Nanobody design against an ATP-grasp domain-containing protein

The target was an ATP-grasp domain-containing protein from Paenibacillus.

Target sequence: MTYVGYRPNVPVPETNNKLFSQMRGNIIAVLPEYLGVNRNGQLSFFVKDGALRTFFRPECVEMINLLDDEPGGLTRKGLIDLLAALETALKKRKTILYADVILLYEADEDGSLAYLELNIRNQIHYAS

Starting nanobody, numbered sequentially rather than by an antibody scheme: EVQLVESGGGLVQAGGSLRLSCVASGIPFLSEFVAWYRQPPGNERDWVATILDGGLYYADSVKGRFTVSRDNAKNTLYLQMNSLEPEDTATYYCWDADRKIWGQGTLVTVSS

The predicted pose of the binder on its target:
Amino acid sequence: MTYVGYRPNVPVPETNNKLFSQMRGNIIAVLPEYLGVNRNGQLSFFVKDGALRTFFRPECVEMINLLDDEPGGLTRKGLIDLLAALETALKKRKTILYADVILLYEADEDGSLAYLELNIRNQIHYAS
Amino acid sequence: EVQLVESGGGLVQAGGSLRLSCVASGIPFLSEFVAWYRQPPGNERDWVATILDGGLYYADSVKGRFTVSRDNAKNTLYLQMNSLEPEDTATYYCWDADRKIWGQGTLVTVSS
């Protein structure tokens, strides 16, 4: 089994700025549907050539709440804070060229951003 | 009874311009988190532009060509589309994110 490293087909960015802009656009596109609804969330992205190739949109998942609960999930300010934190995290690391990128977040009871995690899974491809 | 109603769509030649409007009814005002989306024929709905607390955000494919704006006195969200390309052909929807309501859409067709 032959191990083959990833080689880009196009000129690649020197930073994660383009990737951040693409991720931000997709987050803005879907998270408003879930504001005030889900206290935890996961967004999955596939990155190739330093740019977003696939965004795995969260499906419409209803949380069945068996108890009368207070509203949960990110507020508008929580979303703005999430985007700022993501930008900071991406600026701190080497350009992501080929990876699955998983964003995990949690909201506090008041809807502020409590937790943000960026999981980057570099893929290794095997050629026959 | 709460509705967002888009208008201003139509047939336009490539390189042309259109201005879309989205008027809210049944609510006193559009929220501070409003957006335009589009659905090309046979494809999924794609994000176009957003106003979030006065900040303006655009998809890469429309940046520099489209301008999102709002008139709070008229309870209306606008999308100015310039330098239209055939790839801009889609049904355009407005979205009030805080209220989680969609408009019914207005068709834009860009011919070559």

Every structure and binding effect described here was computed, not measured.

The first design combined D53W in CDR2 with A97V in CDR3 and came out behind the starting nanobody in the prediction. Neither molecule could be placed reliably on the target, so contacts offered no explanation. The starting sequence remained the working design.

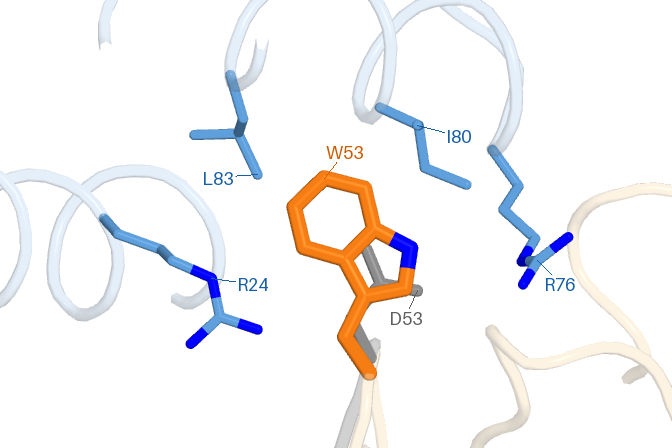
D53W near target Arg24, Arg76, Ile80 and Leu83, with the old binder laid onto the new pose (old side chain gray, new one orange, target residues blue). Only one of the repeated predictions is pictured each time, with dashes for its possible hydrogen bonds; the text goes by what most predictions agree on, which may be fewer bonds.

With E32D in CDR1, predicted affinity rose, and the mutation was kept. The nanobody now took up a defined position, with its Asp32 forming a salt bridge to target Arg76. The mutation preserved the charge and removed one methylene, so the shorter side chain may have positioned its carboxylate better.

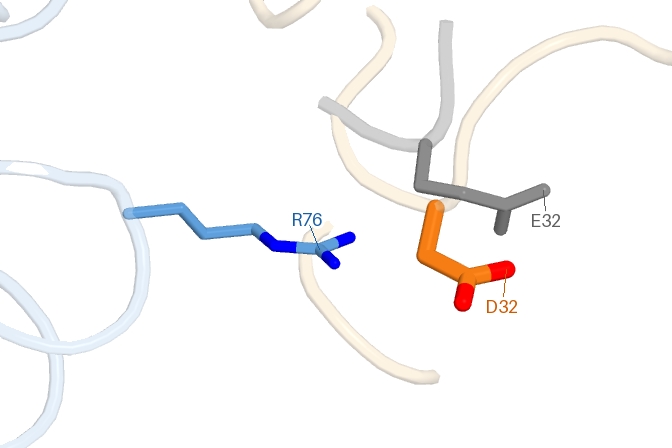
E32D beside target Arg76.

F33I and D53Y together made the modelled interaction much weaker. In the working design, binder Phe33 lay against target Pro32, Leu35, Arg76 and Leu79, and binder Asp53 was paired with the charge of Arg76. The variant had no dependable binding mode. Losing the salt bridge was a plausible cause, though the β-branched isoleucine could also have fitted poorly.

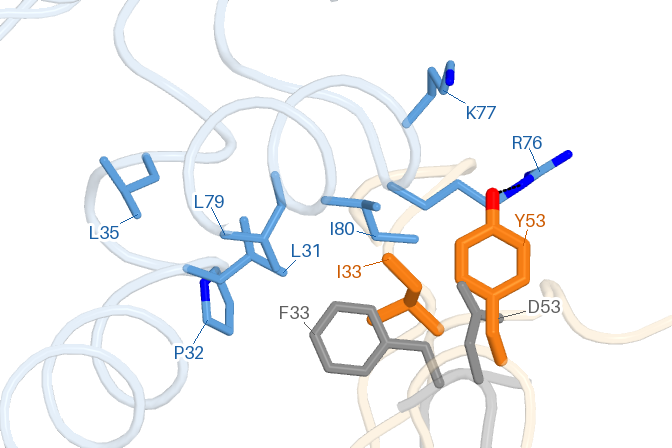
F33I and D53Y among target residues including Pro32, Leu35, Arg76 and Leu79.

Predicted binding was essentially unchanged by D53E with Y57N, and neither was kept. Binder Glu53 retained the salt bridge to target Arg76 and also rested against that residue and Ile80. Binder Asn57 traded the tyrosine's packing against target Arg24 and Ile28 for a hydrogen bond to Arg24. Elsewhere in the binder, Asp32 lost its salt bridge and Thr50 its packing, while Tyr37 moved its hydrogen bond from the backbone of target Ala29 to that of Ile28 and gained contact with Ala29 and Pro32. The gains and losses appeared to cancel.

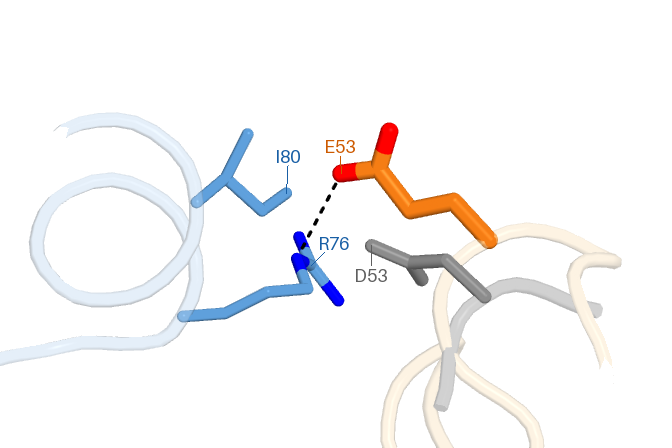
D53E with target Arg76 and Ile80.

D98E in CDR3 reduced predicted binding. Binder Asp98 had formed a salt bridge with target Arg76, and with glutamate there the complex could no longer be modelled with confidence. Preserving the charge was not enough in this background.

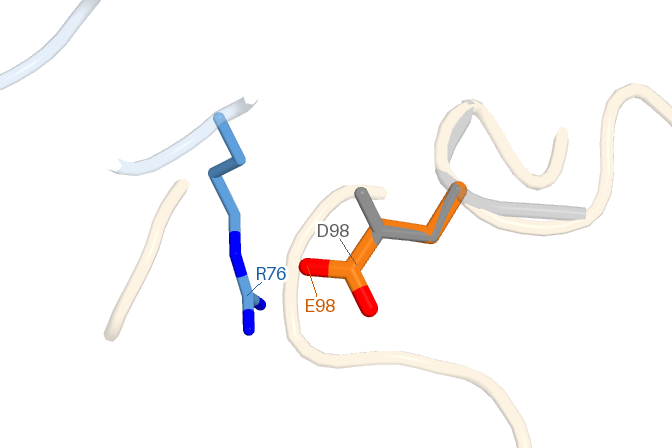
D98E and target Arg76, with the variant laid onto the earlier design's pose.

When D98E was paired with F33L, predicted affinity rose sharply, and both mutations entered the working design. Binder Leu33 kept the phenylalanine's contacts with target Pro32 and Arg76 but gave up Leu35 and Leu79. Binder Glu98 held the salt bridge and also lay along Arg76. New packing appeared between binder Asp32 and that arginine, and between binder Trp47 and target Ile28. Since D98E alone had been unfavorable, F33L made the difference, perhaps by leaving room for the acids to close around the arginine. Leucine was not tried without Glu98, so the two may have depended on each other.

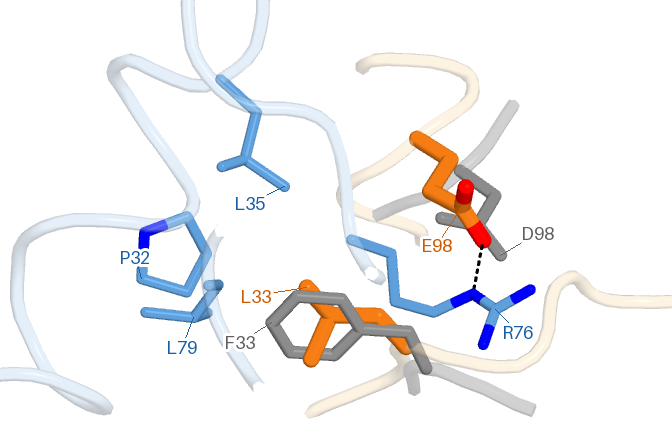
F33L and D98E with target Pro32, Leu35, Arg76 and Leu79.

A design carrying T50V and L52K in CDR2 fell far behind in the prediction. Binder Thr50 had touched target Ile28, and binder Leu52 had sat against target Arg76 and Ile80, but the variant found no convincing placement. A lysine beside the arginine could have been repelled, although its effect was not separated from the loss of the threonine hydroxyl.

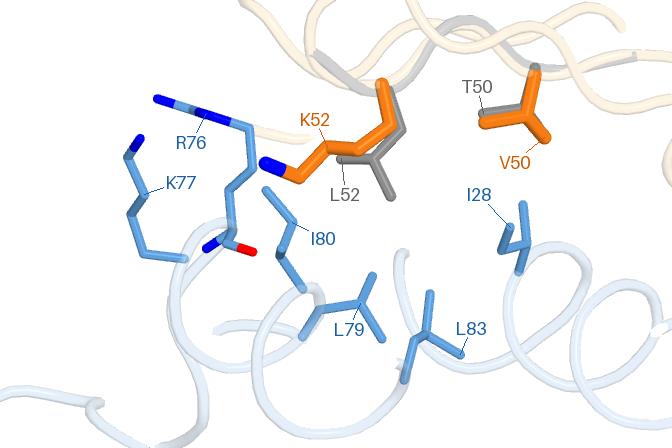
T50V and L52K laid onto the earlier design's pose, near target residues including Ile28, Arg76 and Ile80.

The CDR3 mutations W95Y and A97L greatly reduced predicted binding. Binder Trp95 had only grazed target Pro32 and Glu33, while binder Ala97 had rested on Pro32. The variant's position was uncertain, and those modest contacts did not reveal which mutation was responsible.

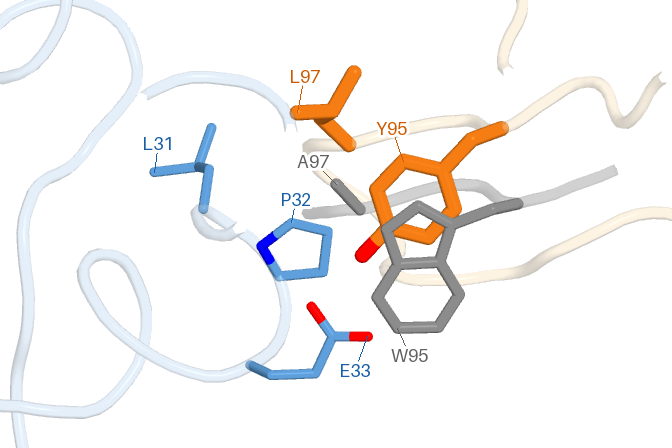
W95Y and A97L with target Leu31, Pro32 and Glu33.

Y57F left predicted affinity about where it was and was not adopted. Binder Phe57 covered target Arg24 and Ile28 just as the tyrosine had, suggesting that the ring supplied the contact and the hydroxyl added little.

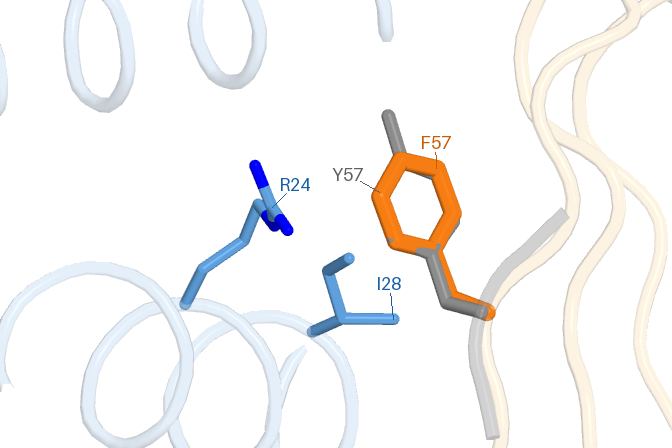
Y57F beside target Arg24 and Ile28.

With L52Y, the modelled interaction became much weaker. Binder Leu52 had packed against target Arg76 and Ile80, and with tyrosine no reliable complex emerged. The larger, more rigid side chain probably did not fit a space that suited leucine.

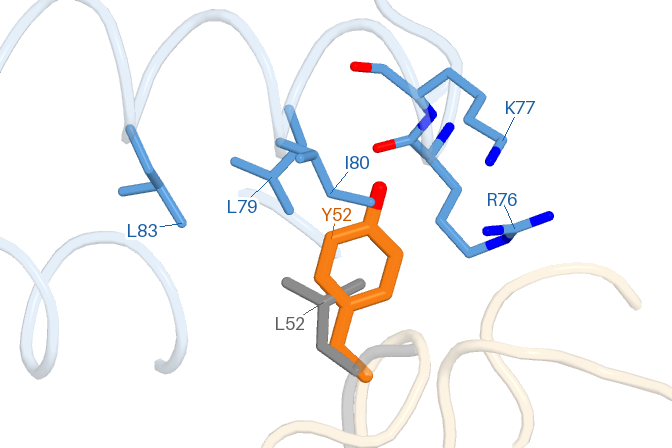
L52Y laid onto the earlier design's pose, with target Arg76, Lys77, Leu79, Ile80 and Leu83.

A97F came out roughly level in the prediction, so the working design stayed as it was. Where binder Ala97 had touched target Pro32, the phenylalanine reached Leu31, Gly36, Thr75 and Arg76. Binder Lys100 gained a hydrogen bond to the backbone of target Gly36, while binder Tyr37 lost its bond to the backbone of target Ala29. The wider contact brought no clear benefit by itself.

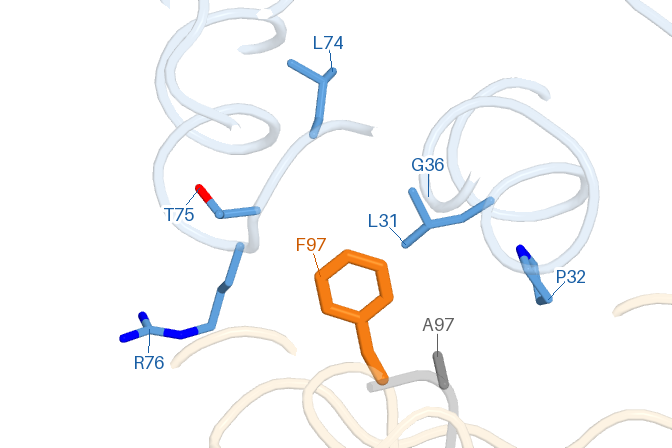
A97F among target Leu31, Pro32, Gly36, Leu74, Thr75 and Arg76.

Combining A97F with G55K in CDR2 improved predicted binding, and both were carried forward. Binder Phe97 again exchanged the alanine's contact with target Pro32 for Leu31, Gly36, Thr75 and Arg76, and binder Tyr37 again lost its bond to target Ala29. Comparison with A97F alone pointed to G55K as the source of the gain, yet neither glycine nor lysine at that position made lasting contact with the target. The contacts therefore did not explain it, though an effect on the shape of the loop was possible.

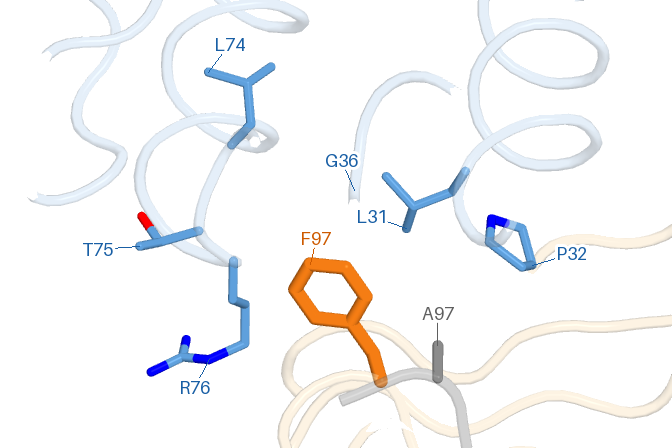
A97F in the design that also carried G55K, with target Leu31, Pro32, Gly36, Leu74, Thr75 and Arg76.

Predicted affinity fell steeply with D53K and F97Y. Binder Asp53 had been paired with target Arg76, and binder Phe97 had lain against target Leu31, Gly36, Thr75 and Arg76, whereas the variant had no well-defined placement. Reversing the charge beside the arginine was a likely cause, but the added hydroxyl could have contributed.

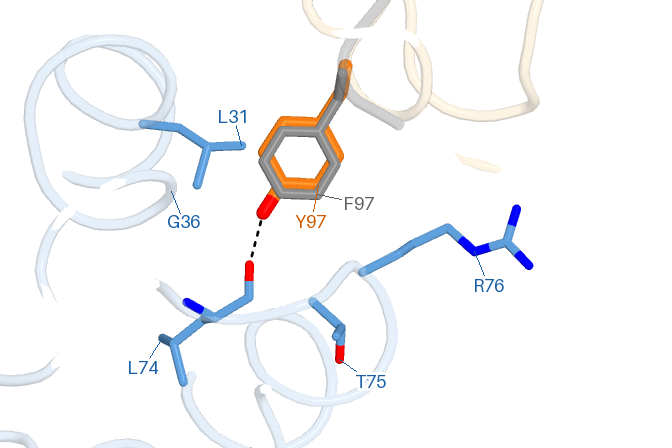
F97Y with target Leu31, Gly36, Leu74, Thr75 and Arg76.

D32E with L56P made little difference to predicted binding, and the pair was set aside. Binder Glu32 still leaned on target Arg76 but lost the aspartate's salt bridge, and binder position 56 had no persistent contact as either leucine or proline. The earlier advantage of aspartate may have mattered less in this more developed interface, unless the proline offset its loss.

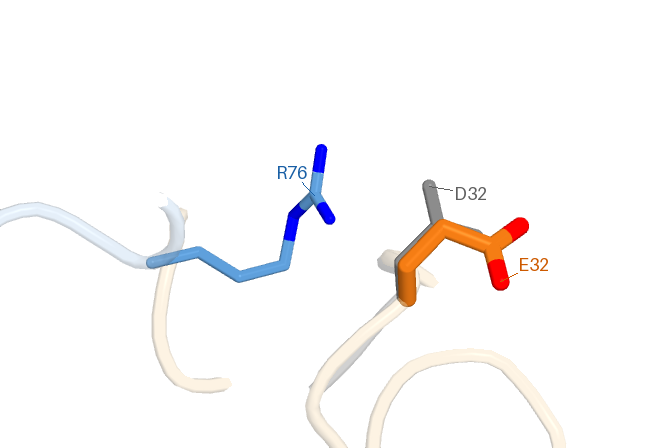
D32E beside target Arg76.

F97T weakened the modelled interaction greatly. Binder Thr97 only brushed target Leu31 and Arg76, where the phenylalanine had packed against both as well as Gly36 and Thr75. Lost packing probably contributed, but alanine had served about as well as phenylalanine in an earlier background, so threonine's polarity or branching may also have been at fault.

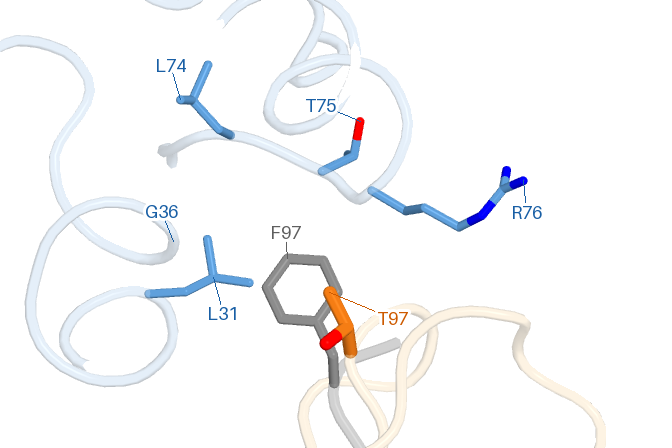
F97T among target Leu31, Gly36, Leu74, Thr75 and Arg76.

The single mutation D53Q came out far behind in the prediction. Binder Gln53 touched target Ile80 but did not replace the aspartate's salt bridge to Arg76. Glutamate, which is nearly the same size, had kept that bridge and been tolerated in an earlier double mutant, so the missing negative charge was the likeliest explanation.

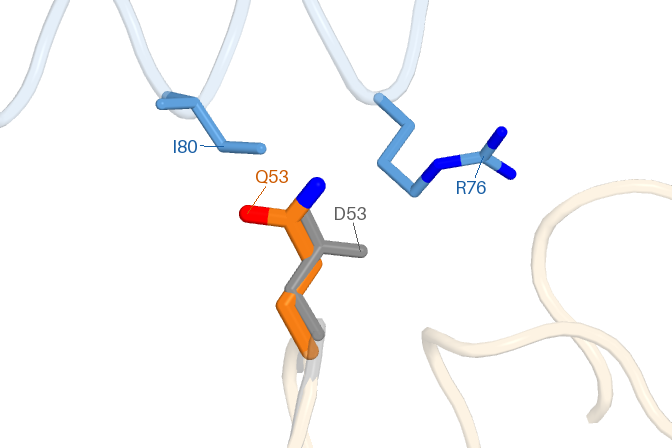
D53Q with target Arg76 and Ile80.

Predicted binding was strongly reduced by Y57A with F97V. The binder lost one ring that had covered target Arg24 and Ile28 and another that had reached Leu31, Gly36, Thr75 and Arg76, and it could no longer be positioned reliably. The smaller side chains presumably left too little packing, though the cost could not be divided between them.

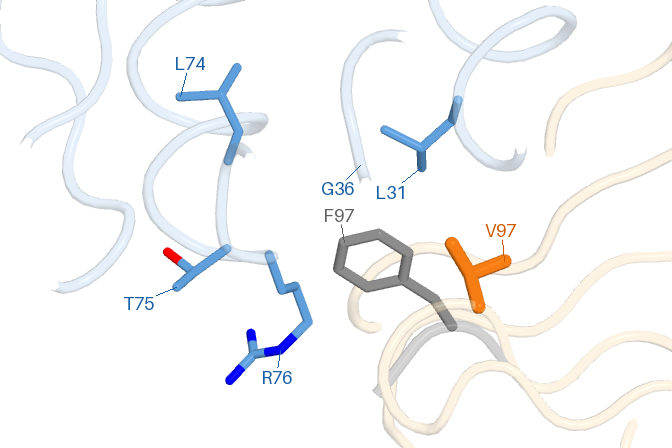
F97V laid onto the earlier design's pose, with target Leu31, Gly36, Leu74, Thr75 and Arg76.

L33F and K100P together brought a large fall in predicted affinity. Binder Leu33 by now contacted target Leu31 and Arg76, and phenylalanine kept both while adding Leu79. However, binder Asp32 stopped packing against the arginine, and binder Pro100 lost the lysine's hydrogen bond to the backbone of target Gly36. Crowding by the ring would agree with the earlier F33L result, but proline could also have distorted CDR3.

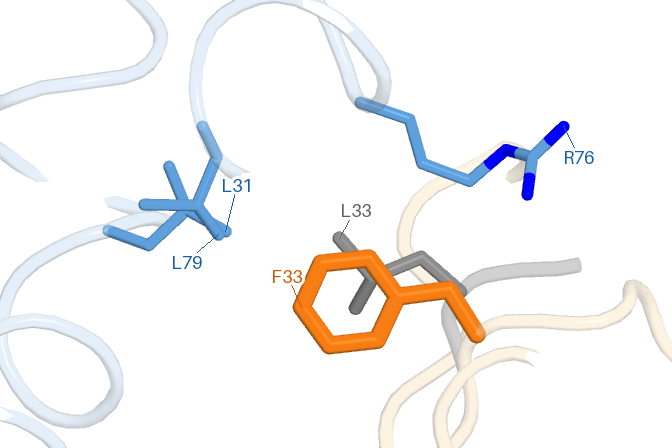
L33F with target Leu31, Arg76 and Leu79.

With L52S and F97Y, the modelled interaction was much weaker. Binder Leu52 had packed against target Arg76 and Ile80, and binder Phe97 against the patch around target Leu31 and Thr75, but the variant gave no trustworthy binding mode. Serine removed hydrophobic bulk and tyrosine added a polar group, and either could have been costly. F97Y was never tested alone.

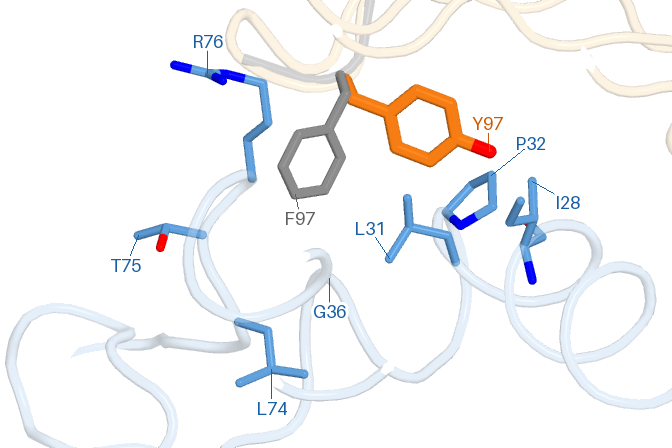
F97Y laid onto the earlier design's pose, near target residues including Leu31, Gly36, Thr75 and Arg76.

The best design overall carried E32D, F33L, G55K, A97F and D98E. It came out far ahead of the starting nanobody in the prediction, and its interface was modelled with moderate confidence.

Final sequence: EVQLVESGGGLVQAGGSLRLSCVASGIPFLSDLVAWYRQPPGNERDWVATILDGKLYYADSVKGRFTVSRDNAKNTLYLQMNSLEPEDTATYYCWDFERKIWGQGTLVTVSS

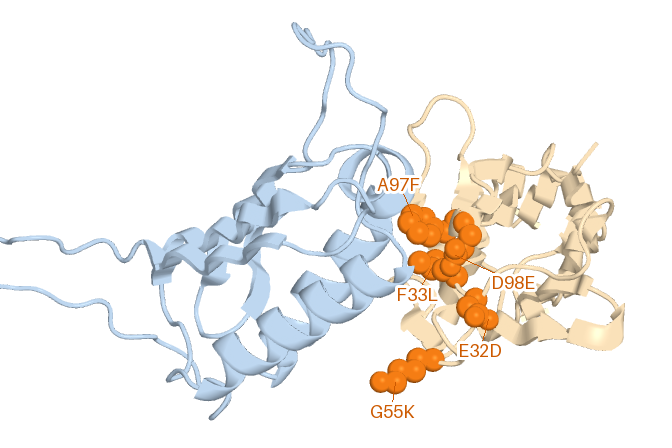
The whole final complex, with the target pale blue, the binder pale orange and the side chains that differ from the start as orange spheres.

Taken together, the predictions favored a binder that surrounded target Arg76 with acids at positions 32, 53 and 98 and hydrophobic side chains at 33, 52 and 97. The case for a negative charge was clearest at binder position 53. Aspartate at 32 helped early but seemed less critical later, and glutamate at 98 was favored only alongside leucine at 33. Leucine suited position 52, while 97 accepted alanine or phenylalanine, the latter coming out ahead once Lys55 was present.

The rest of the modelled interface lay along target Arg24 to Gly36. It was covered by binder Thr50, Tyr57 and Trp95 and the framework aromatics Tyr37, Trp47 and Trp102, with Tyr37 and Lys100 hydrogen bonding to the target backbone. Either tyrosine or phenylalanine served at binder position 57. The predictions argued most directly against neutralizing binder position 53, enlarging 52 to tyrosine or placing threonine at 97. Lysine at 52 or 53 and proline at 100 also looked best avoided, although each was seen only together with another mutation.